# Reading a nanobody interface on ribosome-binding factor A

The surface covered by this nanobody spans a helix, the loop that follows it and neighbouring strands of ribosome-binding factor A from Myxococcales. It mixes exposed leucines with charged side chains and accessible backbone groups.

Target sequence, possibly one domain of the protein: MAGEVKRASRVAEGIREELSLLLTTRVRDPRLSGVLVSRVALTDDLRSARVYFRLLEGGDGDRIEAAKTGLSKAAGLLRKELGAKLKLRVVPELRFTYDEGQEARDRIDALLEEVRRERKPGE

Starting nanobody sequence: QVQLQESGGGLVQAGGSLRLSCAASGSISSALYMGWYRQAPGKQREFVAISNGVNASYAGSVKGRFTISRDNAKNTVYLQMNSLEPEDTAVYYCNVVRLDKEYWGQGTQVTVSA

Here is the predicted structure of the unmutated complex.
Amino acid sequence: MAGEVKRASRVAEGIREELSLLLTTRVRDPRLSGVLVSRVALTDDLRSARVYFRLLEGGDGDRIEAAKTGLSKAAGLLRKELGAKLKLRVVPELRFTYDEGQEARDRIDALLEEVRRERKPGE
Amino acid sequence: QVQLQESGGGLVQAGGSLRLSCAASGSISSALYMGWYRQAPGKQREFVAISNGVNASYAGSVKGRFTISRDNAKNTVYLQMNSLEPEDTAVYYCNVVRLDKEYWGQGTQVTVSA
């Protein structure tokens, strides 16, 4: 049990790092320009990976859907490269989810920084 | 670890030009992305430009006027801003994305007067 959780965490981090490199070096789809993998959630049996992504350019729903479509089309290539690079006997299925939590956190942080700036100059 | 320091901001008249610099304390040659964002008072921080070292992408409002570039030997990222408009007035932030995390500068003020 503990060994499986520890292995899943290591594999998930490996997937995050390798996908990050592949998306900037090997994938040429313009819909994937500016995609950043923020985290990977891997099931304990290592068969499914939810890949959370952001758009560094930001975007509305249409841009997010374009990125998801591009990621889905690249999934075969990405899984092939993951298997080779990480030496995985069974490569997890990749499910792509826009990281709305990170976008919300970024928006809150920006508001807090603005409040600090306003108070700091007026002190 | 990477520390970023922006410079080159200032006051400029509409139609003028500025070049922003962002000096990094560590190597940027392995960065996944390098970028510039800006924030005007009362607004959310917005994307300006990003580059992965091969290709660059720009916000629509600055395309054709702004150019992102880098000098890996100097560990520096640049933003050349031409044909400046009052709407470009903001604090400009440098951003470097590496595998371990994102790094942000402290920002440099750009003010474009009519």

All structures and outcomes here come from computation, and none from experiment. Residues are numbered sequentially along each chain, without an antibody numbering scheme. Each candidate makes its replacements in the parent sequence, the best design up to that point, and is compared with it.

## 1. p.Ile50Arg

The binder's Ile50, in CDR2, only grazes target Gly34 and Leu56. Arginine here is predicted to be severely damaging, and the parent sequence is kept. No reliable binding mode emerges. A long, charged side chain may be hard to accommodate beside this largely nonpolar patch.

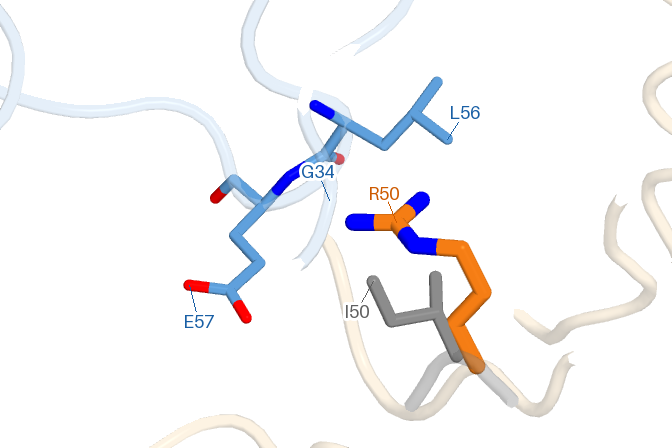
Binder p.Ile50Arg laid onto the parent's pose near target Gly34, Leu56 and Glu57, with the old side chain gray, the new one orange and target residues blue. The close-ups each come from a single predicted structure, whose polar contacts are dashed; some don't hold up in repeat predictions, and the text doesn't count them.

## 2. p.Leu99Lys

In CDR3, binder Leu99 rests against Glu17 and Leu21 of the target helix, while its backbone hydrogen-bonds to target Arg16. The lysine candidate ranks far lower and is set aside. It cannot be placed on the target with confidence. Although lysine could in principle pair with Glu17, a branched hydrophobic group probably suits the neighbouring leucine better.

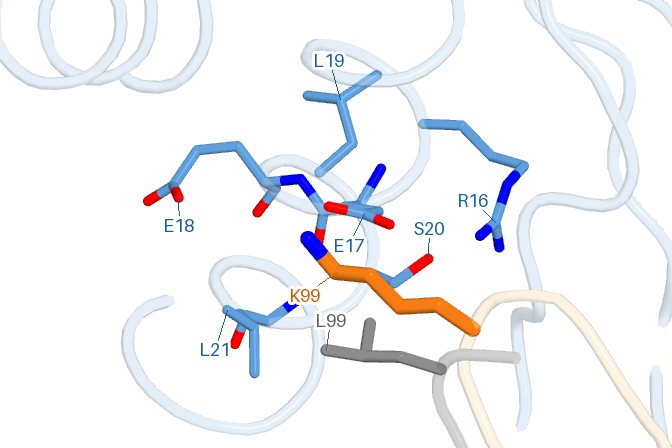
Binder p.Leu99Lys overlaid on the parent's pose, with target Arg16 through Leu21.

## 3. p.Tyr33Ser

Binder Tyr33, in CDR1, contacts target Thr24, Gly34 and Leu56 and hydrogen-bonds to the backbone of Gly34 and Val35. The prediction for serine is heavily damaging, so tyrosine stays. The model finds no dependable complex. Serine retains a hydroxyl but presumably lacks the reach to deliver it, and has no ring to fill the space.

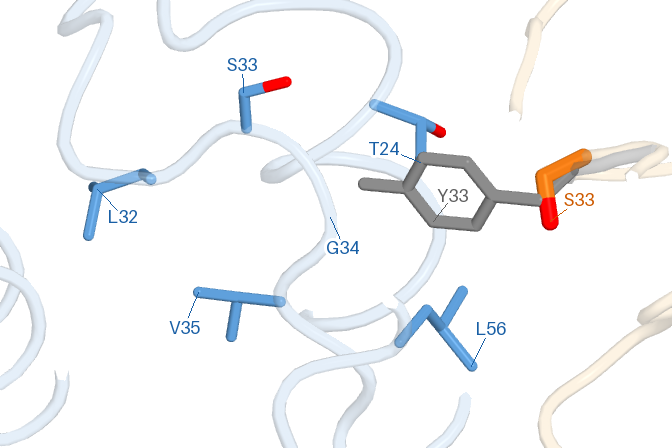
Binder p.Tyr33Ser overlaid on the parent's pose, with target Thr24, Gly34, Val35 and Leu56.

## 4. p.Glu102Tyr

Glu102 in the binder's CDR3 forms a salt bridge with target Arg54. With tyrosine, the candidate falls far below the parent sequence and is dropped. Its placement is uncertain. An aromatic ring can stack against arginine, but that apparently does not substitute for a negative charge.

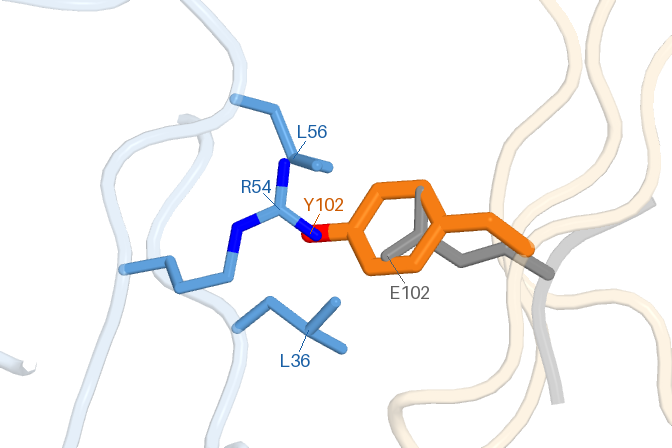
Binder p.Glu102Tyr overlaid on the parent's pose, with target Leu36, Arg54 and Leu56.

## 5. p.Ser57Tyr

Binder Ser57, in CDR2, hydrogen-bonds to target Glu57. Tyrosine is predicted to be strongly damaging, leaving the parent sequence unchanged. No convincing arrangement of the chains is found. The ring would carry the hydroxyl much farther out and may crowd the target's loops.

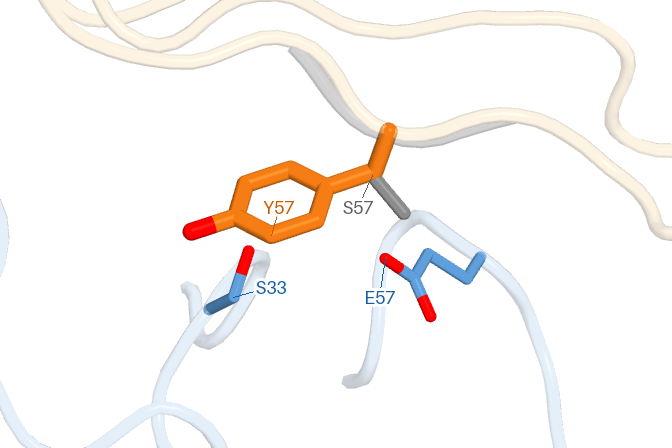
Binder p.Ser57Tyr overlaid on the parent's pose, with target Ser33 and Glu57.

## 6. p.Ala56Thr

Ala56 in the binder's CDR2 makes no consistent contact with the target. The threonine candidate ranks higher and becomes the parent sequence.

Thr56 makes no consistent contact either, but other binder residues do so anew: Asn52 with target Thr24, Val54 with target Thr25, and Tyr33 with target Ser33. Tyr33 also loses its hydrogen bond to the target's Gly34 backbone. The benefit seems indirect. Threonine is branched at its beta carbon and favors extended backbone, so it may help to position CDR2.

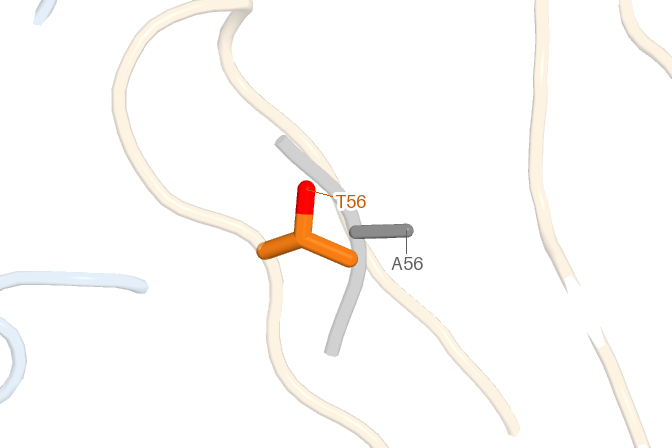
Binder p.Ala56Thr, with no target residue close enough to be drawn.

## 7. p.Gly53Ala

Binder Gly53, also in CDR2, has no lasting contact with the target. Alanine is predicted to be advantageous and is carried forward alongside Thr56.

Ala53 forms a backbone-to-backbone hydrogen bond with target Thr24 and lies against Thr25, at the end of the helix. The added methyl group offers a little packing surface. It also restricts the backbone, which plausibly holds the loop in a shape suited to that bond.

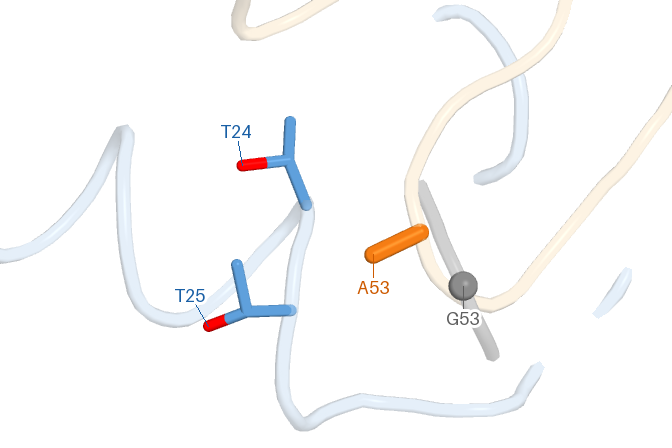
Binder p.Gly53Ala beside target Thr24 and Thr25.

## 8. p.Ser30Asn, p.Met34Val and p.Asn55Met

Binder Ser30 and Met34, in CDR1, do not regularly touch the target. Asn55, in CDR2, hydrogen-bonds to the backbone of target Val27 and contacts target Ser33. Together the three replacements rank higher, and all enter the parent sequence.

Asn30 and Val34 still lack regular contacts. Met55 gives up the hydrogen bond but stretches along target Arg28, Asp29 and Ser33. Binder Tyr33 recovers its bond to the target's Gly34 backbone and loses its packing and backbone hydrogen bond with target Ser33, which now bonds to binder Ser57. A flexible methionine may fit this loop well, but the gain cannot be assigned to any single replacement.

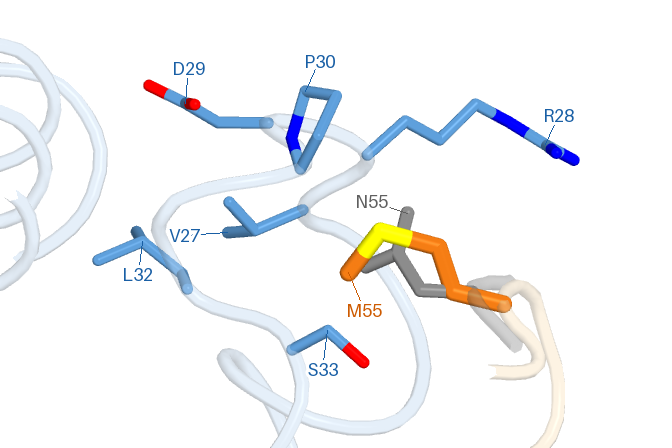
Binder p.Asn55Met beside target Val27, Arg28, Asp29 and Ser33.

## 9. p.Asn52Gly, p.Ala53Asn and p.Met55Asn

In the binder's CDR2, Asn52 touches target Thr24, Ala53 bonds to the Thr24 backbone and touches Thr25, and Met55 covers target Arg28, Asp29 and Ser33. This combination is predicted to be very damaging and is not adopted.

Gly52 has no persistent contact, Asn53 merely brushes the two threonines, and Asn55 keeps only Ser33. Binder Tyr33 loses its packing and hydrogen bond with target Val35, and binder Val54 leaves Thr25. New contacts from binder Leu32 to target Thr24 and binder Val97 to target Leu56 do not compensate. CDR2 appears to loosen, though this candidate cannot show which replacement is responsible.

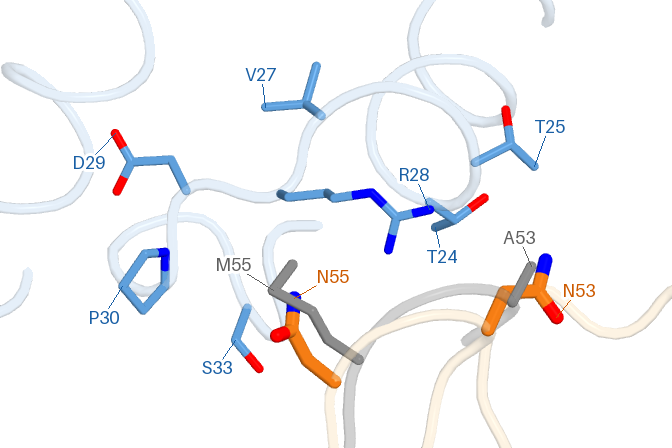
Binder p.Met55Asn and p.Ala53Asn, with target Thr24, Thr25, Arg28, Asp29 and Ser33.

## 10. p.Glu102Asn

Binder Glu102 still pairs with target Arg54. Asparagine ranks much lower, so glutamate remains. The complex is no longer modelled with confidence. Being shorter and neutral, asparagine probably offers neither the reach nor the charge for this pairing.

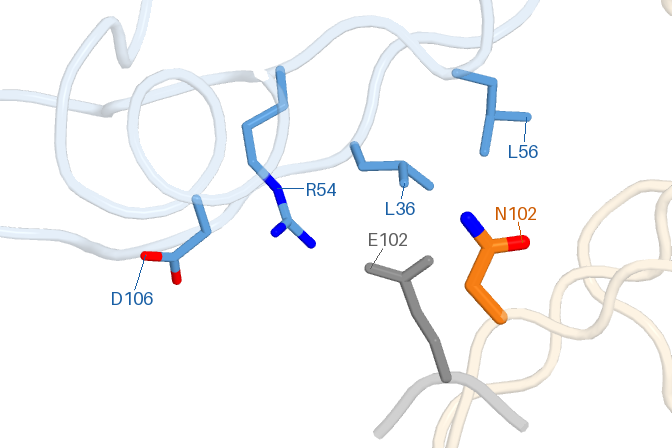
Binder p.Glu102Asn, with target Leu36, Arg54, Leu56 and Asp106.

## 11. p.Leu99Ala

Binder Leu99 combines a backbone hydrogen bond to target Arg16 with packing against Glu17 and Leu21. Alanine is predicted to be damaging, and the parent sequence stands.

Ala99 keeps the backbone bond but loses the side-chain contacts, suggesting that the packing has value of its own. The penalty is milder than lysine's was in an earlier parent, so an unsuitable charged group may cost more than an empty space.

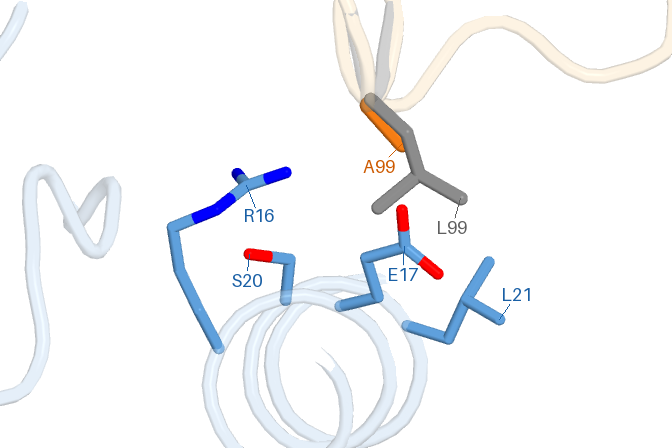
Binder p.Leu99Ala, with target Arg16, Glu17, Ser20 and Leu21.

## 12. p.Tyr33Val

Binder Tyr33 now contacts target Thr24, Gly34, Val35 and Leu56, with hydrogen bonds to the Gly34 and Val35 backbone. The valine candidate ranks far lower and is discarded.

Val33 reaches only Leu56. Binder Leu32 picks up target Thr24, but the hydrogen bonds from binder Ser57 to target Ser33 and from binder Leu99 to target Arg16 vanish. Hydrophobicity alone seems insufficient, and these wider losses suggest that tyrosine helps seat the whole nanobody.

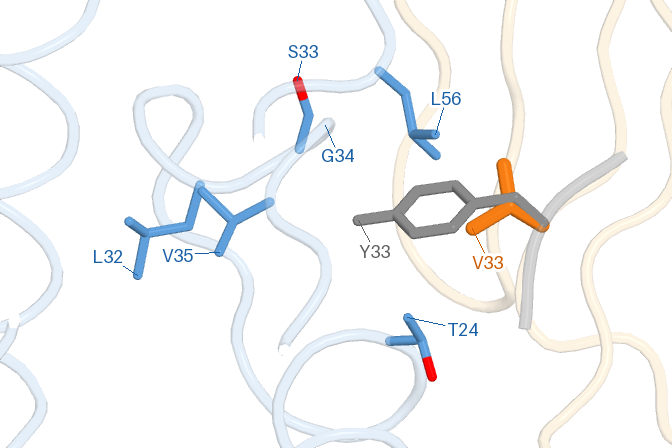
Binder p.Tyr33Val, with target Thr24, Gly34, Val35 and Leu56.

## 13. p.Asn52Gly

Binder Asn52, which sits against target Thr24, is here replaced alone. The predicted effect is severely damaging, and asparagine is retained.

Gly52 hardly reaches Thr24. Binder Tyr33 loses its packing with target Val35, and binder Ser57 its bond to target Ser33. Asparagine may support the loop's shape as well as touching the target. This replacement could by itself account for the drop in candidate 9, so the other two made there cannot be judged individually.

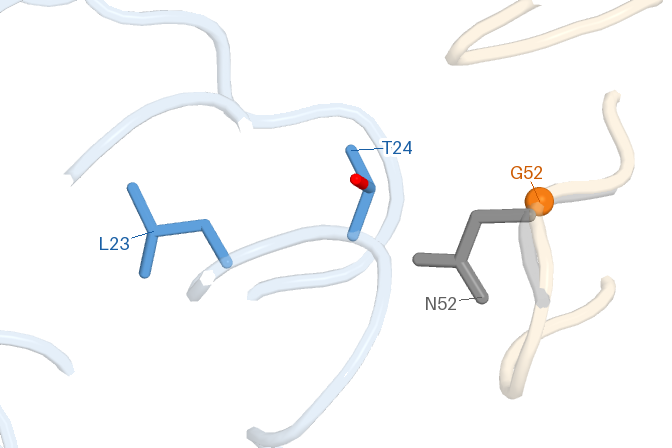
Binder p.Asn52Gly beside target Leu23 and Thr24.

## 14. p.Leu32Phe

Leu32 in the binder's CDR1 lies against Ser20 and Leu21 of the target helix. Phenylalanine ranks far below the parent sequence and is not kept.

Phe32 preserves both contacts and adds target Thr24. Binder Val97 gains target Leu56, and binder Ser57 switches its hydrogen bond from target Ser33 to Glu57. The contacts do not readily explain so large a drop, although a rigid ring may fit the helix less comfortably.

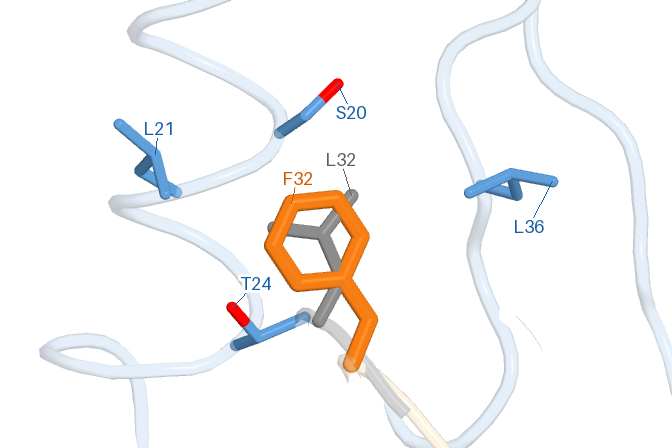
Binder p.Leu32Phe, with target Ser20, Leu21, Thr24 and Leu36.

## 15. p.Leu32Tyr

The same binder leucine, resting on target Ser20 and Leu21, becomes tyrosine. This is predicted to be highly damaging, so Leu32 stays.

The nanobody shifts on the target, and Tyr32 only skims Thr24. Binder Ser57 gains a bond to target Glu57, and binder Val97 touches target Leu56. Together with phenylalanine, this suggests that the site prefers a compact aliphatic side chain to an aromatic one.

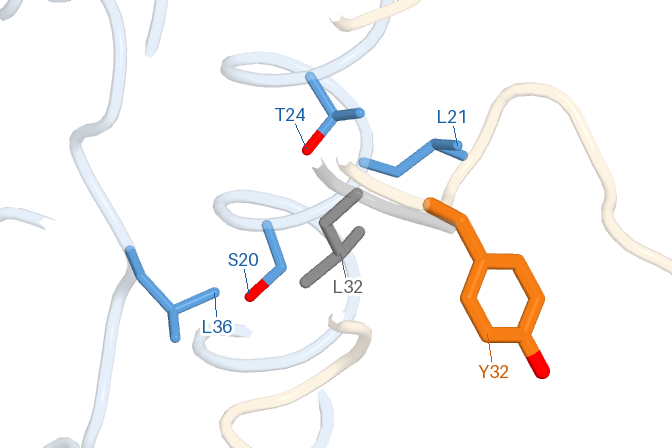
Binder p.Leu32Tyr, with target Ser20, Leu21, Thr24 and Leu36.

## 16. p.Asn52Ile

Isoleucine replaces binder Asn52, the neighbour of target Thr24. The candidate ranks much lower and the parent sequence is retained. No trustworthy docking arrangement results. Since both glycine and a branched hydrophobic residue fare poorly, the shape or polarity of asparagine probably matters.

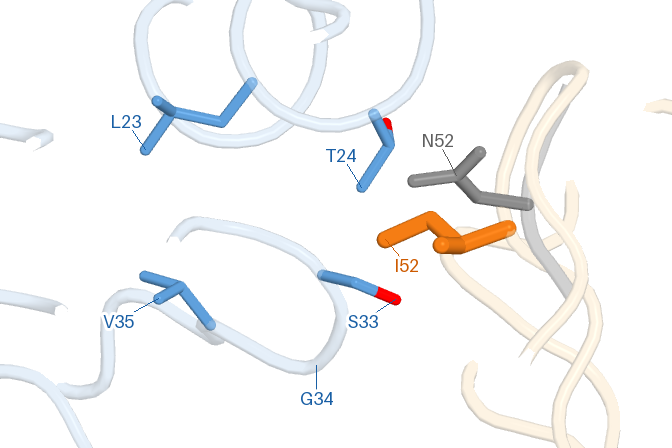
Binder p.Asn52Ile overlaid on the parent's pose, with target Leu23, Thr24 and Ser33 through Val35.

## 17. p.Tyr33His

Binder Tyr33 spans target Thr24, Gly34, Val35 and Leu56 and bonds to the Gly34 and Val35 backbone. Histidine is predicted to be strongly damaging and is not taken forward. The binding mode becomes uncertain. Histidine is aromatic and can form hydrogen bonds, but like serine and valine it is shorter than tyrosine, and likely cannot fill the site while reaching that backbone.

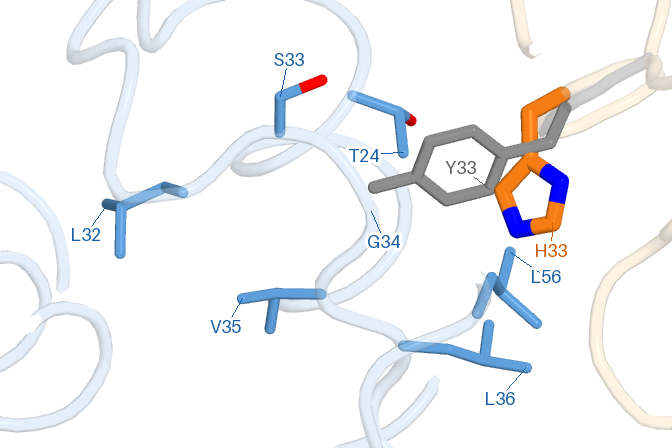
Binder p.Tyr33His overlaid on the parent's pose, with target Thr24, Gly34, Val35 and Leu56.

## 18. p.Glu102Gln

Glutamine replaces binder Glu102, the salt-bridge partner of target Arg54. It ranks far lower, and the parent sequence holds. The model yields no well-defined complex. Glutamine nearly matches glutamate in size and shape, making this the clearest indication that the charge itself matters.

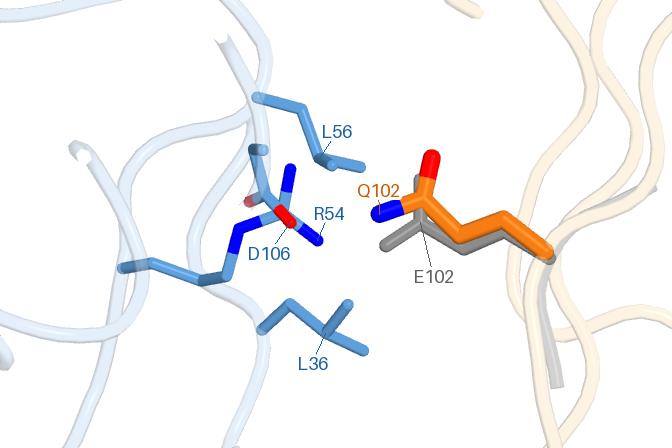
Binder p.Glu102Gln, with target Leu36, Arg54, Leu56 and Asp106.

## The resulting design

The best design is candidate 8, which carries p.Ser30Asn, p.Met34Val, p.Gly53Ala, p.Asn55Met and p.Ala56Thr. It ranks far higher than the starting nanobody, and its interface is predicted with confidence.

Final nanobody sequence: QVQLQESGGGLVQAGGSLRLSCAASGSISNALYVGWYRQAPGKQREFVAISNAVMTSYAGSVKGRFTISRDNAKNTVYLQMNSLEPEDTAVYYCNVVRLDKEYWGQGTQVTVSA

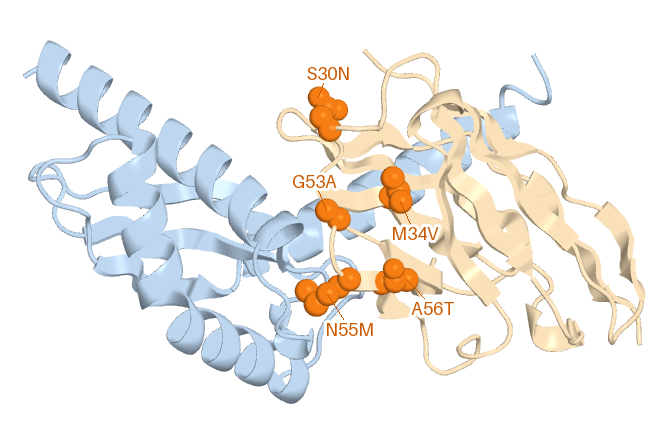
The final complex, with the target pale blue, the binder pale orange and side chains that differ from the start as orange spheres.

## What this target wants from a binder

The predictions favor tyrosine at binder position 33, where it combines broad packing with hydrogen bonds to the target's Gly34 and Val35 backbone. They favor a negative charge at binder position 102, opposite target Arg54, and leucines at binder positions 32 and 99, flanking target Leu21.

In CDR2, they favor Asn52 and Ala53 against the end of the target helix, supported by Thr56, which appears to act indirectly. Met55 covers the adjoining target loop, although its separate contribution is unresolved. Framework residues Tyr37, Phe47 and Tyr93 contact target Leu56, Glu57 and Arg117 respectively, but their importance is untested.

On the binder, the predictions argue against shorter side chains at 33, neutral ones at 102, aromatic rings at 32, lysine or alanine at 99, glycine or isoleucine at 52, arginine at 50 and tyrosine at 57. Overall, they favor keeping the main contact residues while refining how CDR2 meets the target.